Target: a bacterial HD domain-containing protein.

Target sequence: MATLEQAIAFAAKQHAGQVDKANAPYILHPLRVMLNVPNIEHKIIAVLHDVLEDTETSIEDLQALGFQPHIIEAIVALTKQKVSHEYKPLNGPYKTLWRVL

Starting minibinder: SKRARELGREGGPRYIADAGYYSPEDIKEQLRYIAELARENGIDPKKILELLKDNPVFREAAEEVIKEVEAQ

Modelled complex:
């Protein structure tokens, strides 16, 4: 089962070479968001929340690393919510997470 | 991202083709803030900074901030 440390390391690797509008290393954004949410599962989701949208990461990559299906589903839902105005907000235990992302 | 641009969204990352990141001092300032946040979350700030050291962009800055954290 993948850990928070493994999620942080993976996000740092996948975002390597990316920058934000201010030319700051992009990985600093997921790190700051992760540090502003509670509990380990929310932190894993937060630090990975942009990898499907903004890197070459696939769902299969996350599965192979050992992230649980419900964590991957949350990341997928956040990705759909960010790119679709017609997508309904997250439901279930992670519905408030989008407010801090 | 390609999808965000297609839907008119802004704010995704981009790659620097010919330019580097922030100055070394700017990077250190951001890492100090990350270290402060980690401490507030009960996470060892050195542990996070050590993970970033493997990235050449952060290595020198992370090493320096780790020394600062250890001195506190």
């Amino acid at each position: 089962m993948a850990t928070l440390e493994q999620a942080i390391a993976f996000a740092a690797k996948q975002h390597a070479g990316q920058v934000d509008k201010a030319n700051a290393p992009y990985i600093l954004h997921p790190l700051r968001v992760m540090l502003n949410v509670p509990n380990i599962e929310h932190k894993i989701i937060a630090v990975l929340h942009d990898v499907l949208e903004d890197t070459e990461t696939s769902i299969e990559d996350l599965q192979a690393l050992g992230f649980q299906p419900h964590i991957i589903e949350a990341i997928v839902a956040l990705t759909k919510q960010k790119v679709s105005h017609e997508y309904k907000p997250l439901n279930g235990p992670y519905k408030t997470l989008w407010r801090v992302l | 991202s390609k999808r965000a641009r297609e839907l008119g969204r802004e704010g995704g990352p981009r790659y620097i083709a010919d330019a580097g990141y922030y100055s070394p001092e700017d990077i250190k300032e951001q890492l100090r803030y990350i270290a402060e946040l980690a401490r507030e979350n009960g996470i060892d700030p050195k542990k996070i900074l050590e993970l970033l050291k493997d990235n050449p962009v952060f290595r020198e800055a992370a090493e320096e901030v780790i020394k600062e954290v250890e001195a506190q």

All structures and outcomes described here were computed by a model, and none was measured experimentally.

## Candidate 1

The binder mutations L7->I/R14->W/Y21->H were predicted to weaken binding. In the starting design, R14 had hydrogen-bonded to target N23 and, backbone to backbone, to target V19. Y21 had hydrogen-bonded to the backbone of target G17, while L7 only grazed the target. The candidate could not be placed reliably, so its contacts gave no explanation. The starting design remained the template, the best design so far and the basis for the next mutations.

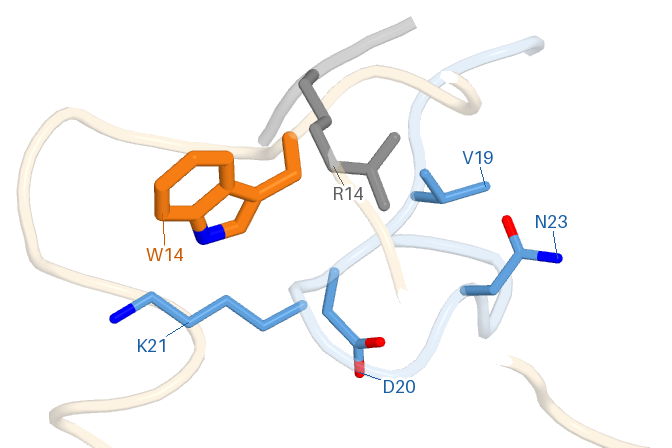
R14->W near target V19, D20, K21 and N23, with the old side chain in gray, the new one in orange and target residues in blue. Throughout, dashed lines are the polar contacts of just the one model drawn; the text follows the consensus of the predictions, so the two can differ.

## Candidate 2

I48->L/F58->L was predicted to bind much more tightly. In binder helix 4, I48 had only brushed target L35, whereas L48 packed against target I8. In helix 5, L58 kept the phenylalanine's contacts with target P25 and I27 but not with L28. Nearby, binder D54 reached target K13, and binder N55 hydrogen-bonded to the backbone of target A12. The leucines may have seated this end of the binder better on the nonpolar surface, although their contributions could not be separated. This became the template.

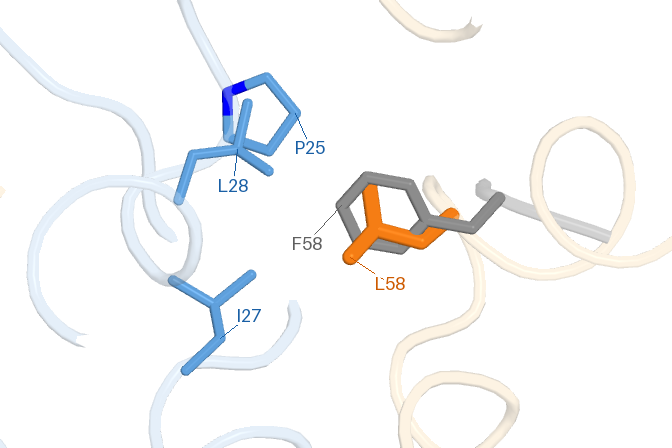
F58->L beside target P25, I27 and L28.

## Candidate 3

I27->V/Q30->S left predicted binding essentially unchanged. Both mutations shortened side chains in binder helix 3. V27 still rested on target P25, and S30 still hydrogen-bonded to target R32, though it no longer packed on target L28. That packing appeared dispensable here. The template was kept.

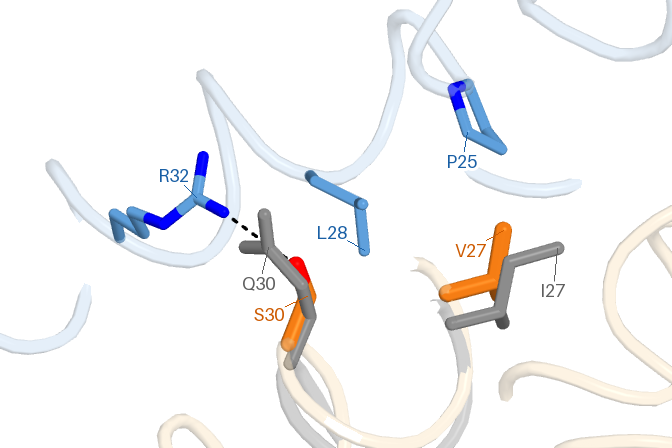
Q30->S and I27->V with target P25, L28 and R32.

## Candidate 4

For K2->R/L48->M/N55->Q, the predicted effect was neutral. Binder R2 made only glancing contact with target E53, and M48 packed on target L35 instead of I8. Q55 preserved the hydrogen bond to the backbone of target A12, as might be expected when one amide replaces another. None of the mutations was carried forward.

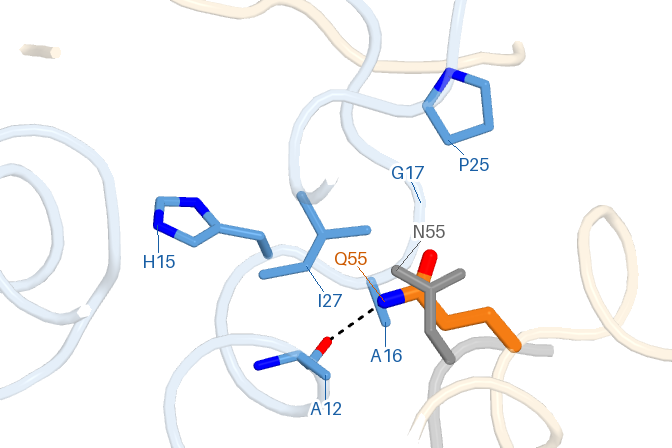
N55->Q among target A12, H15, A16, G17, P25 and I27.

## Candidate 5

P13->Y made no appreciable difference to predicted binding. Like the proline in binder helix 2, the tyrosine lay against target Q18, Y26 and D54, and it added a hydrogen bond to the backbone of that aspartate. An exposed hydrogen bond may gain little over one made with water. The template stayed as it was.

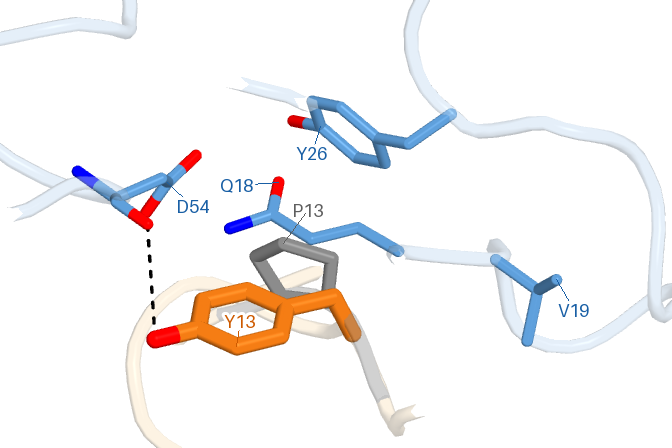
P13->Y with target Q18, V19, Y26 and D54.

## Candidate 6

D54->E was predicted to stabilize the complex. The aspartate in binder helix 4 had packed only on target K13, while the glutamate also lay against target A9 and A12. Its extra methylene probably let it reach further over this helical surface. The charge was unchanged and no salt bridge appeared, making packing the likelier explanation. E54 was carried into the new template.

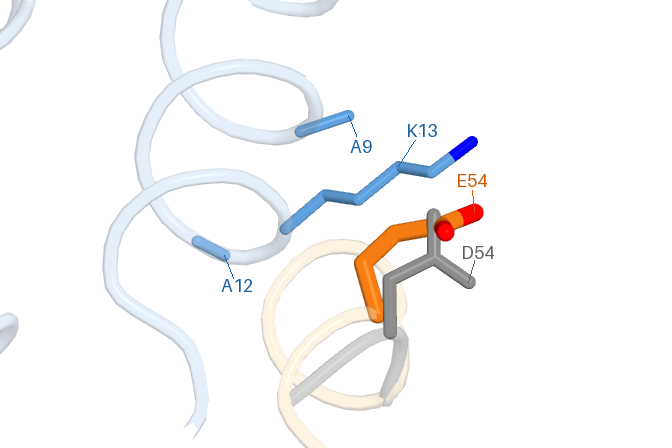
D54->E beside target A9, A12 and K13.

## Candidate 7

P13->A/I27->L/Q30->D was predicted to strengthen binding. Binder D30 still packed on target L28 and turned the glutamine's hydrogen bond with target R32 into a salt bridge, a natural pairing of carboxylate and arginine. L27 took over the contact with target P25.

The binder also shifted. A13 had no steady contact, binder R14 left target V19, and binder R9 lost a salt bridge to target E53, suggesting that these N-terminal contacts were expendable. The new charge pair was a plausible source of the gain, but it was not tested alone. All three mutations entered the template.

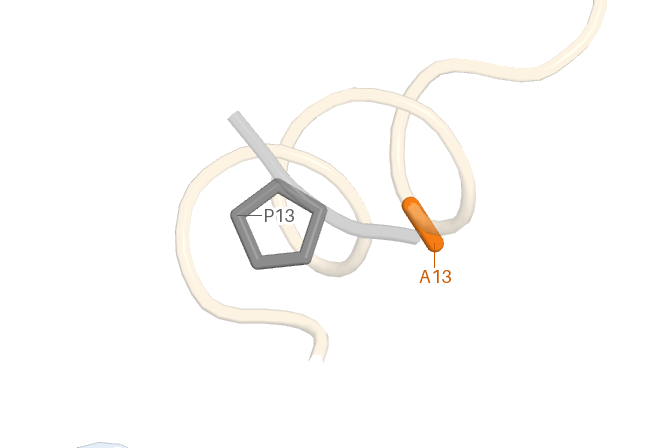
P13->A, with the old binder laid onto the new pose and no target residue close enough to be drawn.

## Candidate 8

With L52->F, the binder was predicted to bind more weakly. The leucine in helix 4 had packed on target L31, and the ring touched target I27 as well. However, the binder moved, and its K47 and L51 both lost contact with target E5. The ring was probably too bulky to fit without displacing the helix. L52 was retained.

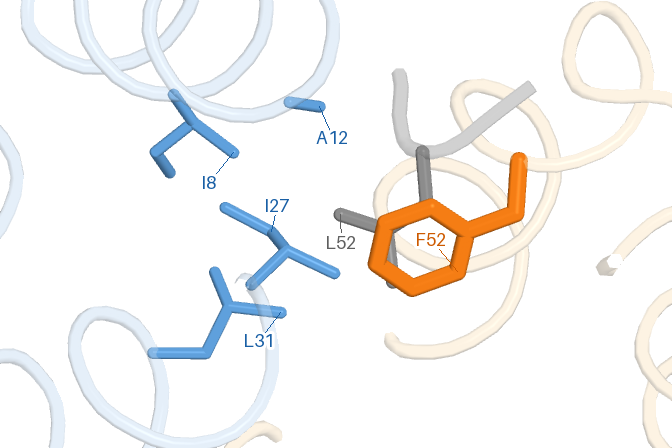
L52->F among target I8, A12, I27 and L31.

## Candidate 9

A38->L/L52->D was predicted to destabilize the complex severely. Binder A38 had sat at the edge of contact with target L35, and L52 had packed on target L31. No trustworthy pose emerged, so the new contacts were unknown. Burying a carboxylate against leucine would be costly, but the larger residue at 38 could also have crowded the interface. The template was unchanged.

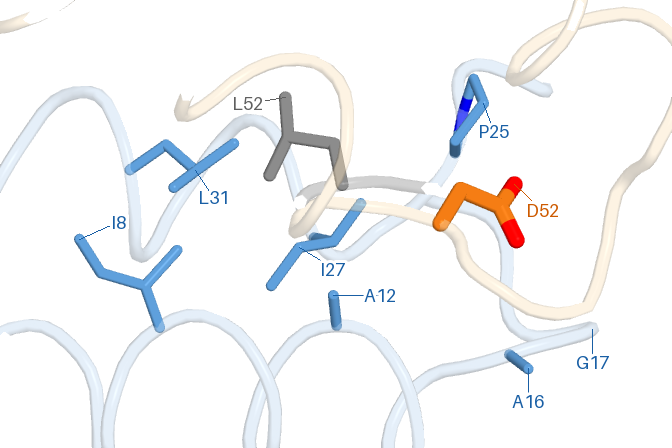
L52->D, with the candidate laid onto the template's pose, near target I8, A12, A16, G17, P25, I27 and L31.

## Candidate 10

The predicted effect of I43->T was negative. This isoleucine, in the loop between binder helices 3 and 4, had lightly touched target L4, M34, L35 and K43. Threonine packed on target L35, but the pose shifted and binder N41 stopped packing on target K43. A smaller, more polar residue may have suited this largely hydrophobic corner less well, even though the original contacts were faint. The template kept I43.

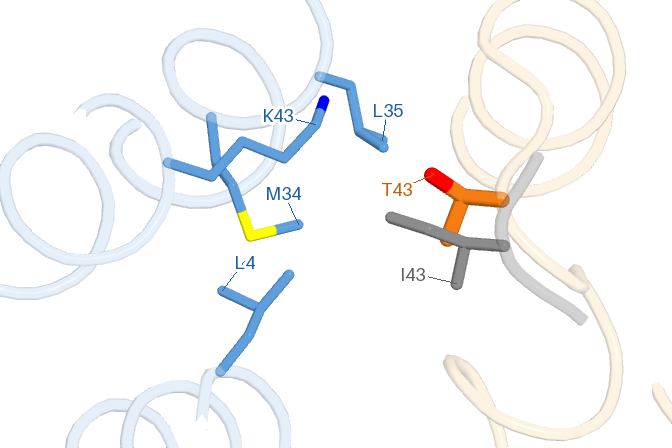
I43->T with target L4, M34, L35 and K43.

## Candidate 11

K47->G/L58->Q was predicted to weaken binding sharply. Glycine removed the side chain that had packed on target E5, while Q58 held on to target P25 but lost target I27. The binder shifted, and its L51 and E54 came away from target E5 and A9, respectively. Glycine tends to loosen a helix and an amide is a poor match for a nonpolar patch, so either mutation could have been responsible. Neither was kept.

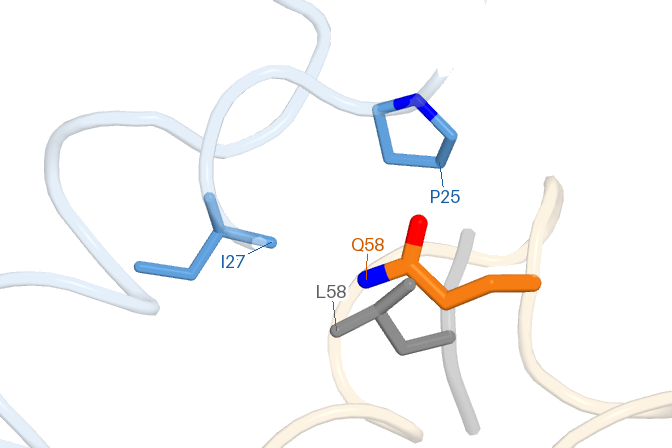
L58->Q beside target P25 and I27.

## Candidate 12

A4->M/E40->R/K67->A was predicted to bind about as tightly as the template. These positions, in binder helices 1, 3 and 5, had no steady target contact before or after mutation, which probably explained the tolerance. The pose moved and binder N41 stopped packing on target K43, so losing that contact did not necessarily carry a penalty. The template was retained.

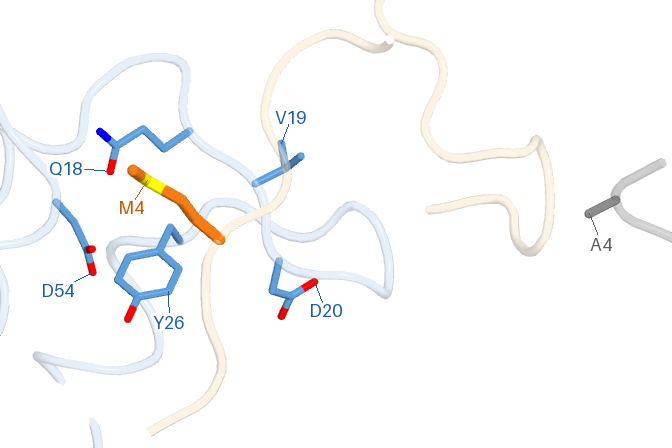
A4->M, with the old binder laid onto the new pose, near target Q18, V19, D20, Y26 and D54.

## Candidate 13

L37->E/E54->I neither strengthened nor weakened predicted binding. In binder helix 3, E37 packed on target L35 as the leucine had, presumably through its methylenes. I54 kept the contact with target K13 and touched target A12 in place of A9, suggesting that position 54 did not need a negative charge. The mutations were not adopted.

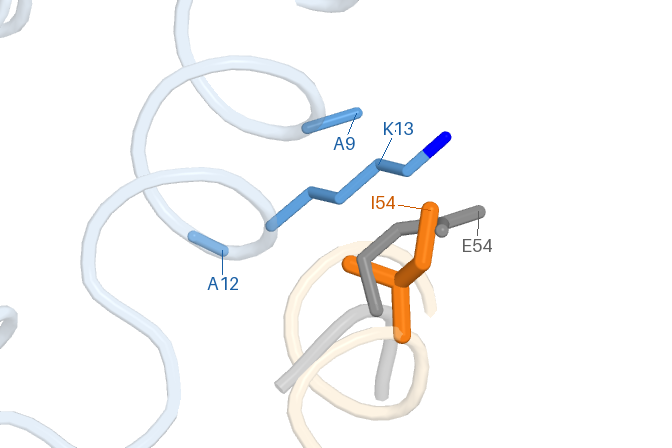
E54->I beside target A9, A12 and K13.

## Candidate 14

L48->I/E54->W/N55->W was predicted to bind far more weakly. Binder I48 packed on target L31 and L35 instead of I8, and W54 made no steady contact. W55 lay against target A12, K13 and A16 but lacked the asparagine's hydrogen bond to the A12 backbone. The pose shifted, pulling binder K47 and L51 off target E5. Adjacent tryptophans may have been too large for this site, although undoing the earlier mutation at 48 could also have mattered. The template did not change.

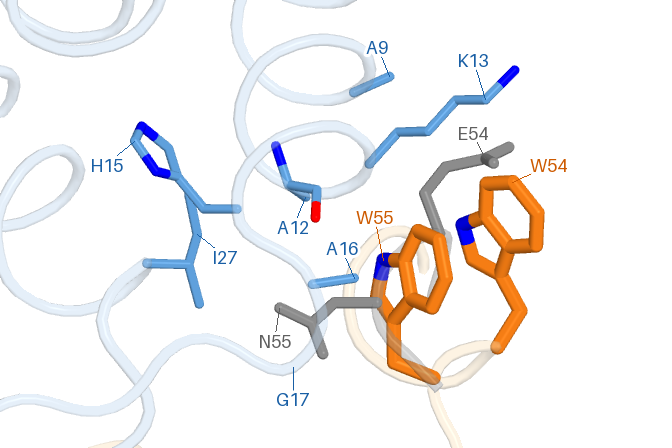
N55->W and E54->W among target A9, A12, K13, H15, A16, G17 and I27.

## Candidate 15

The predicted effect of L37->Q was negligible. The pose shifted, but the glutamine packed on target L35 just as leucine and glutamate had. Binder position 37 therefore seemed to accept polar side chains with an aliphatic stretch to lay against the target. L37 stayed in the template.

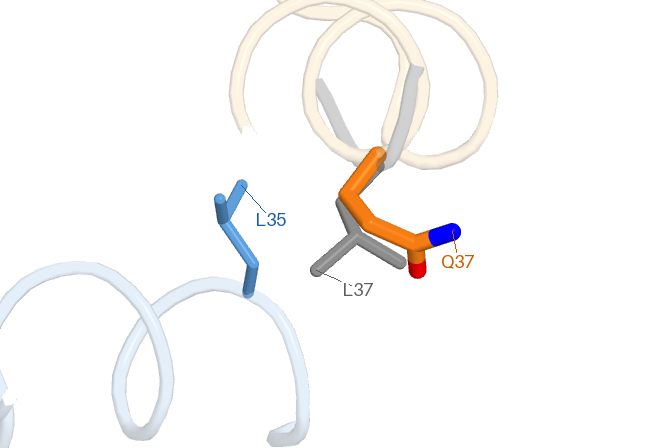
L37->Q against target L35.

## Candidate 16

L51->F was predicted to destabilize the complex. The ring kept the leucine's contacts with target E5 and I8 and also reached target A9. Yet the binder moved, losing the packing of its K47 on target E5 and of its N41 on target K43. As at position 52, an aromatic residue on this face of helix 4 seemed to disturb the overall fit. The template kept L51.

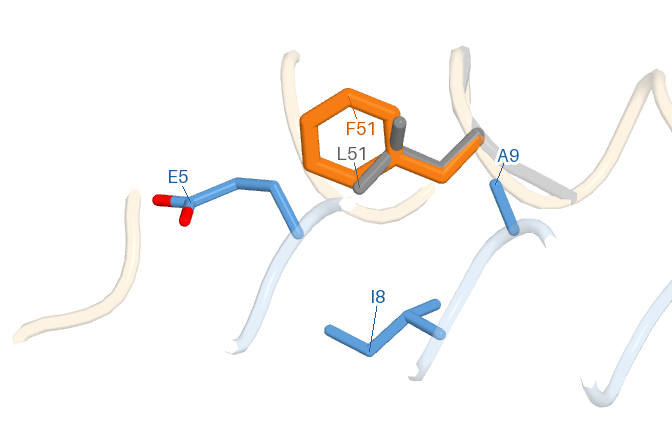
L51->F with target E5, I8 and A9.

## Candidate 17

L27->I/D30->Q/L58->F, which restored three starting residues, had a strongly negative predicted effect. Binder I27 lost contact with target P25, and Q30 packed on target L28 without the salt bridge to target R32. F58 regained target L28 as the pose shifted. The result was consistent with the earlier gains having come partly from these positions, but it did not show which mattered most. The reversions were discarded.

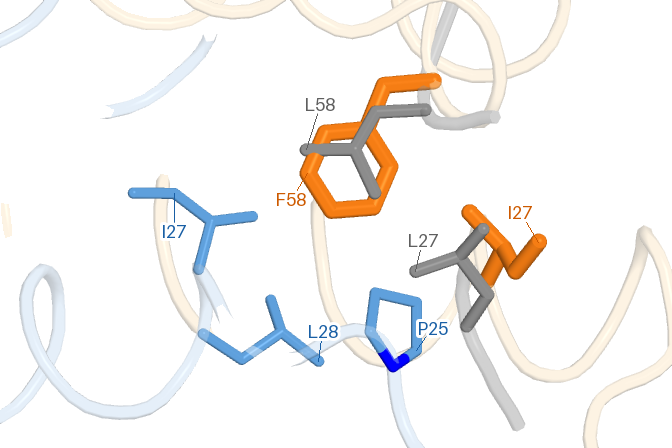
L58->F and L27->I beside target P25, I27 and L28.

## Candidate 18

E54->Y left the predicted stability of the complex about the same. The tyrosine packed on target A9 and K13, as the glutamate had. Binder position 54 thus tolerated a ring, and what mattered there seemed to be reaching beyond target K13 to a neighboring alanine, which the aspartate and tryptophan had not done. E54 remained in the template.

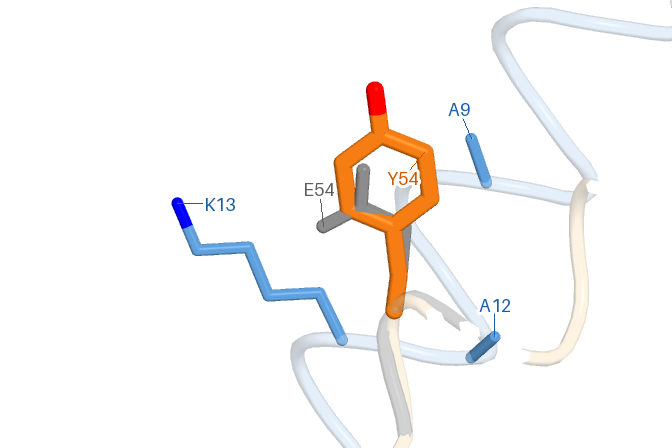
E54->Y beside target A9, A12 and K13.

## Candidate 19

Y22->L was predicted to weaken binding. The tyrosine, in the loop before binder helix 3, had spanned target N23, A24 and P25, whereas leucine reached only A24. The pose shifted and binder L58 lost target I27, despite new contacts from binder Y15 and Y21. A broad, flat ring probably covered this target loop better than a shorter branched chain. Y22 was kept.

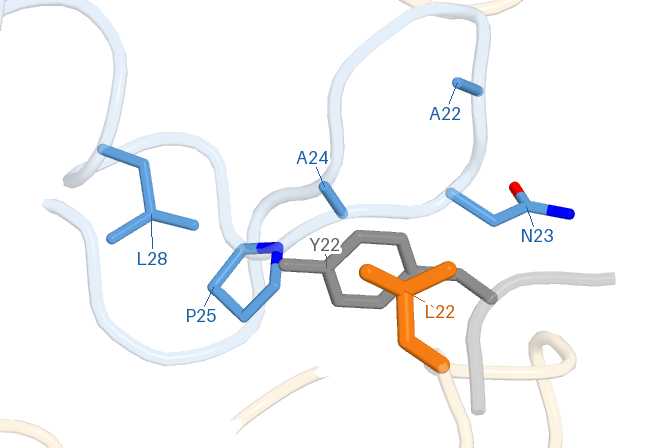
Y22->L with target A22, N23, A24, P25 and L28.

## Final design and target preferences

The best design was candidate 7, which carried P13->A/I27->L/Q30->D/I48->L/D54->E/F58->L. It had a confidently modelled interface and was predicted to bind much more tightly than the starting design.

Final sequence: SKRARELGREGGARYIADAGYYSPEDLKEDLRYIAELARENGIDPKKLLELLKENPVLREAAEEVIKEVEAQ

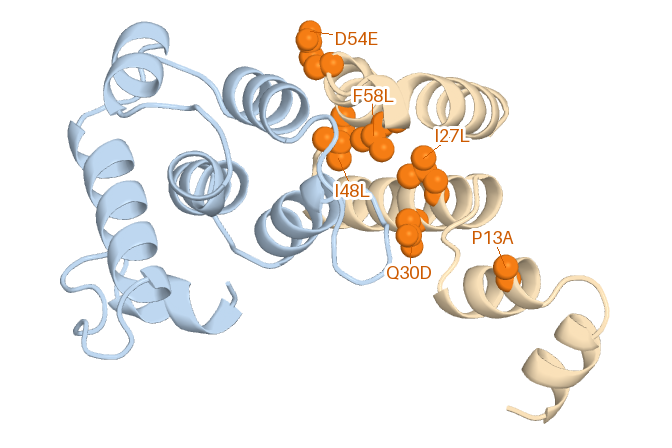
The whole final complex, with the target in pale blue, the binder in pale orange and the side chains that differ from the start as orange spheres.

The predictions favored medium-sized aliphatic side chains against the target's hydrophobic surface. Binder L48 and L51 covered target I8, binder I34 and L52 met target L31, and binder L27 and L58 lay on target P25, with L58 also reaching target I27. Leucine was preferred to phenylalanine at 51 and 52, and isoleucine to threonine at 43. The support for leucine at 27, 48 and 58 came only from combined mutations. Over target N23 to P25, the predictions preferred the ring of binder Y22 to leucine.

Around this core, the best design placed an acidic residue at binder position 30 opposite target R32, and K47 against target E5. Its amides at 41 and 55 hydrogen-bonded to the backbone of target L35 and A12, respectively, with N41 also bonding to target K43. Position 54 needed more reach than aspartate offered, with glutamate, isoleucine and tyrosine faring alike, while position 37 accepted leucine, glutamate or glutamine.

The predictions argued against phenylalanine at 51 or 52 and, less certainly because other mutations came with them, against aspartate at 52, glutamine at 58, glycine at 47 and paired tryptophans at 54 and 55. Overall, they favored side chains that filled the available space while keeping binder helix 4 seated against target E5 and I8.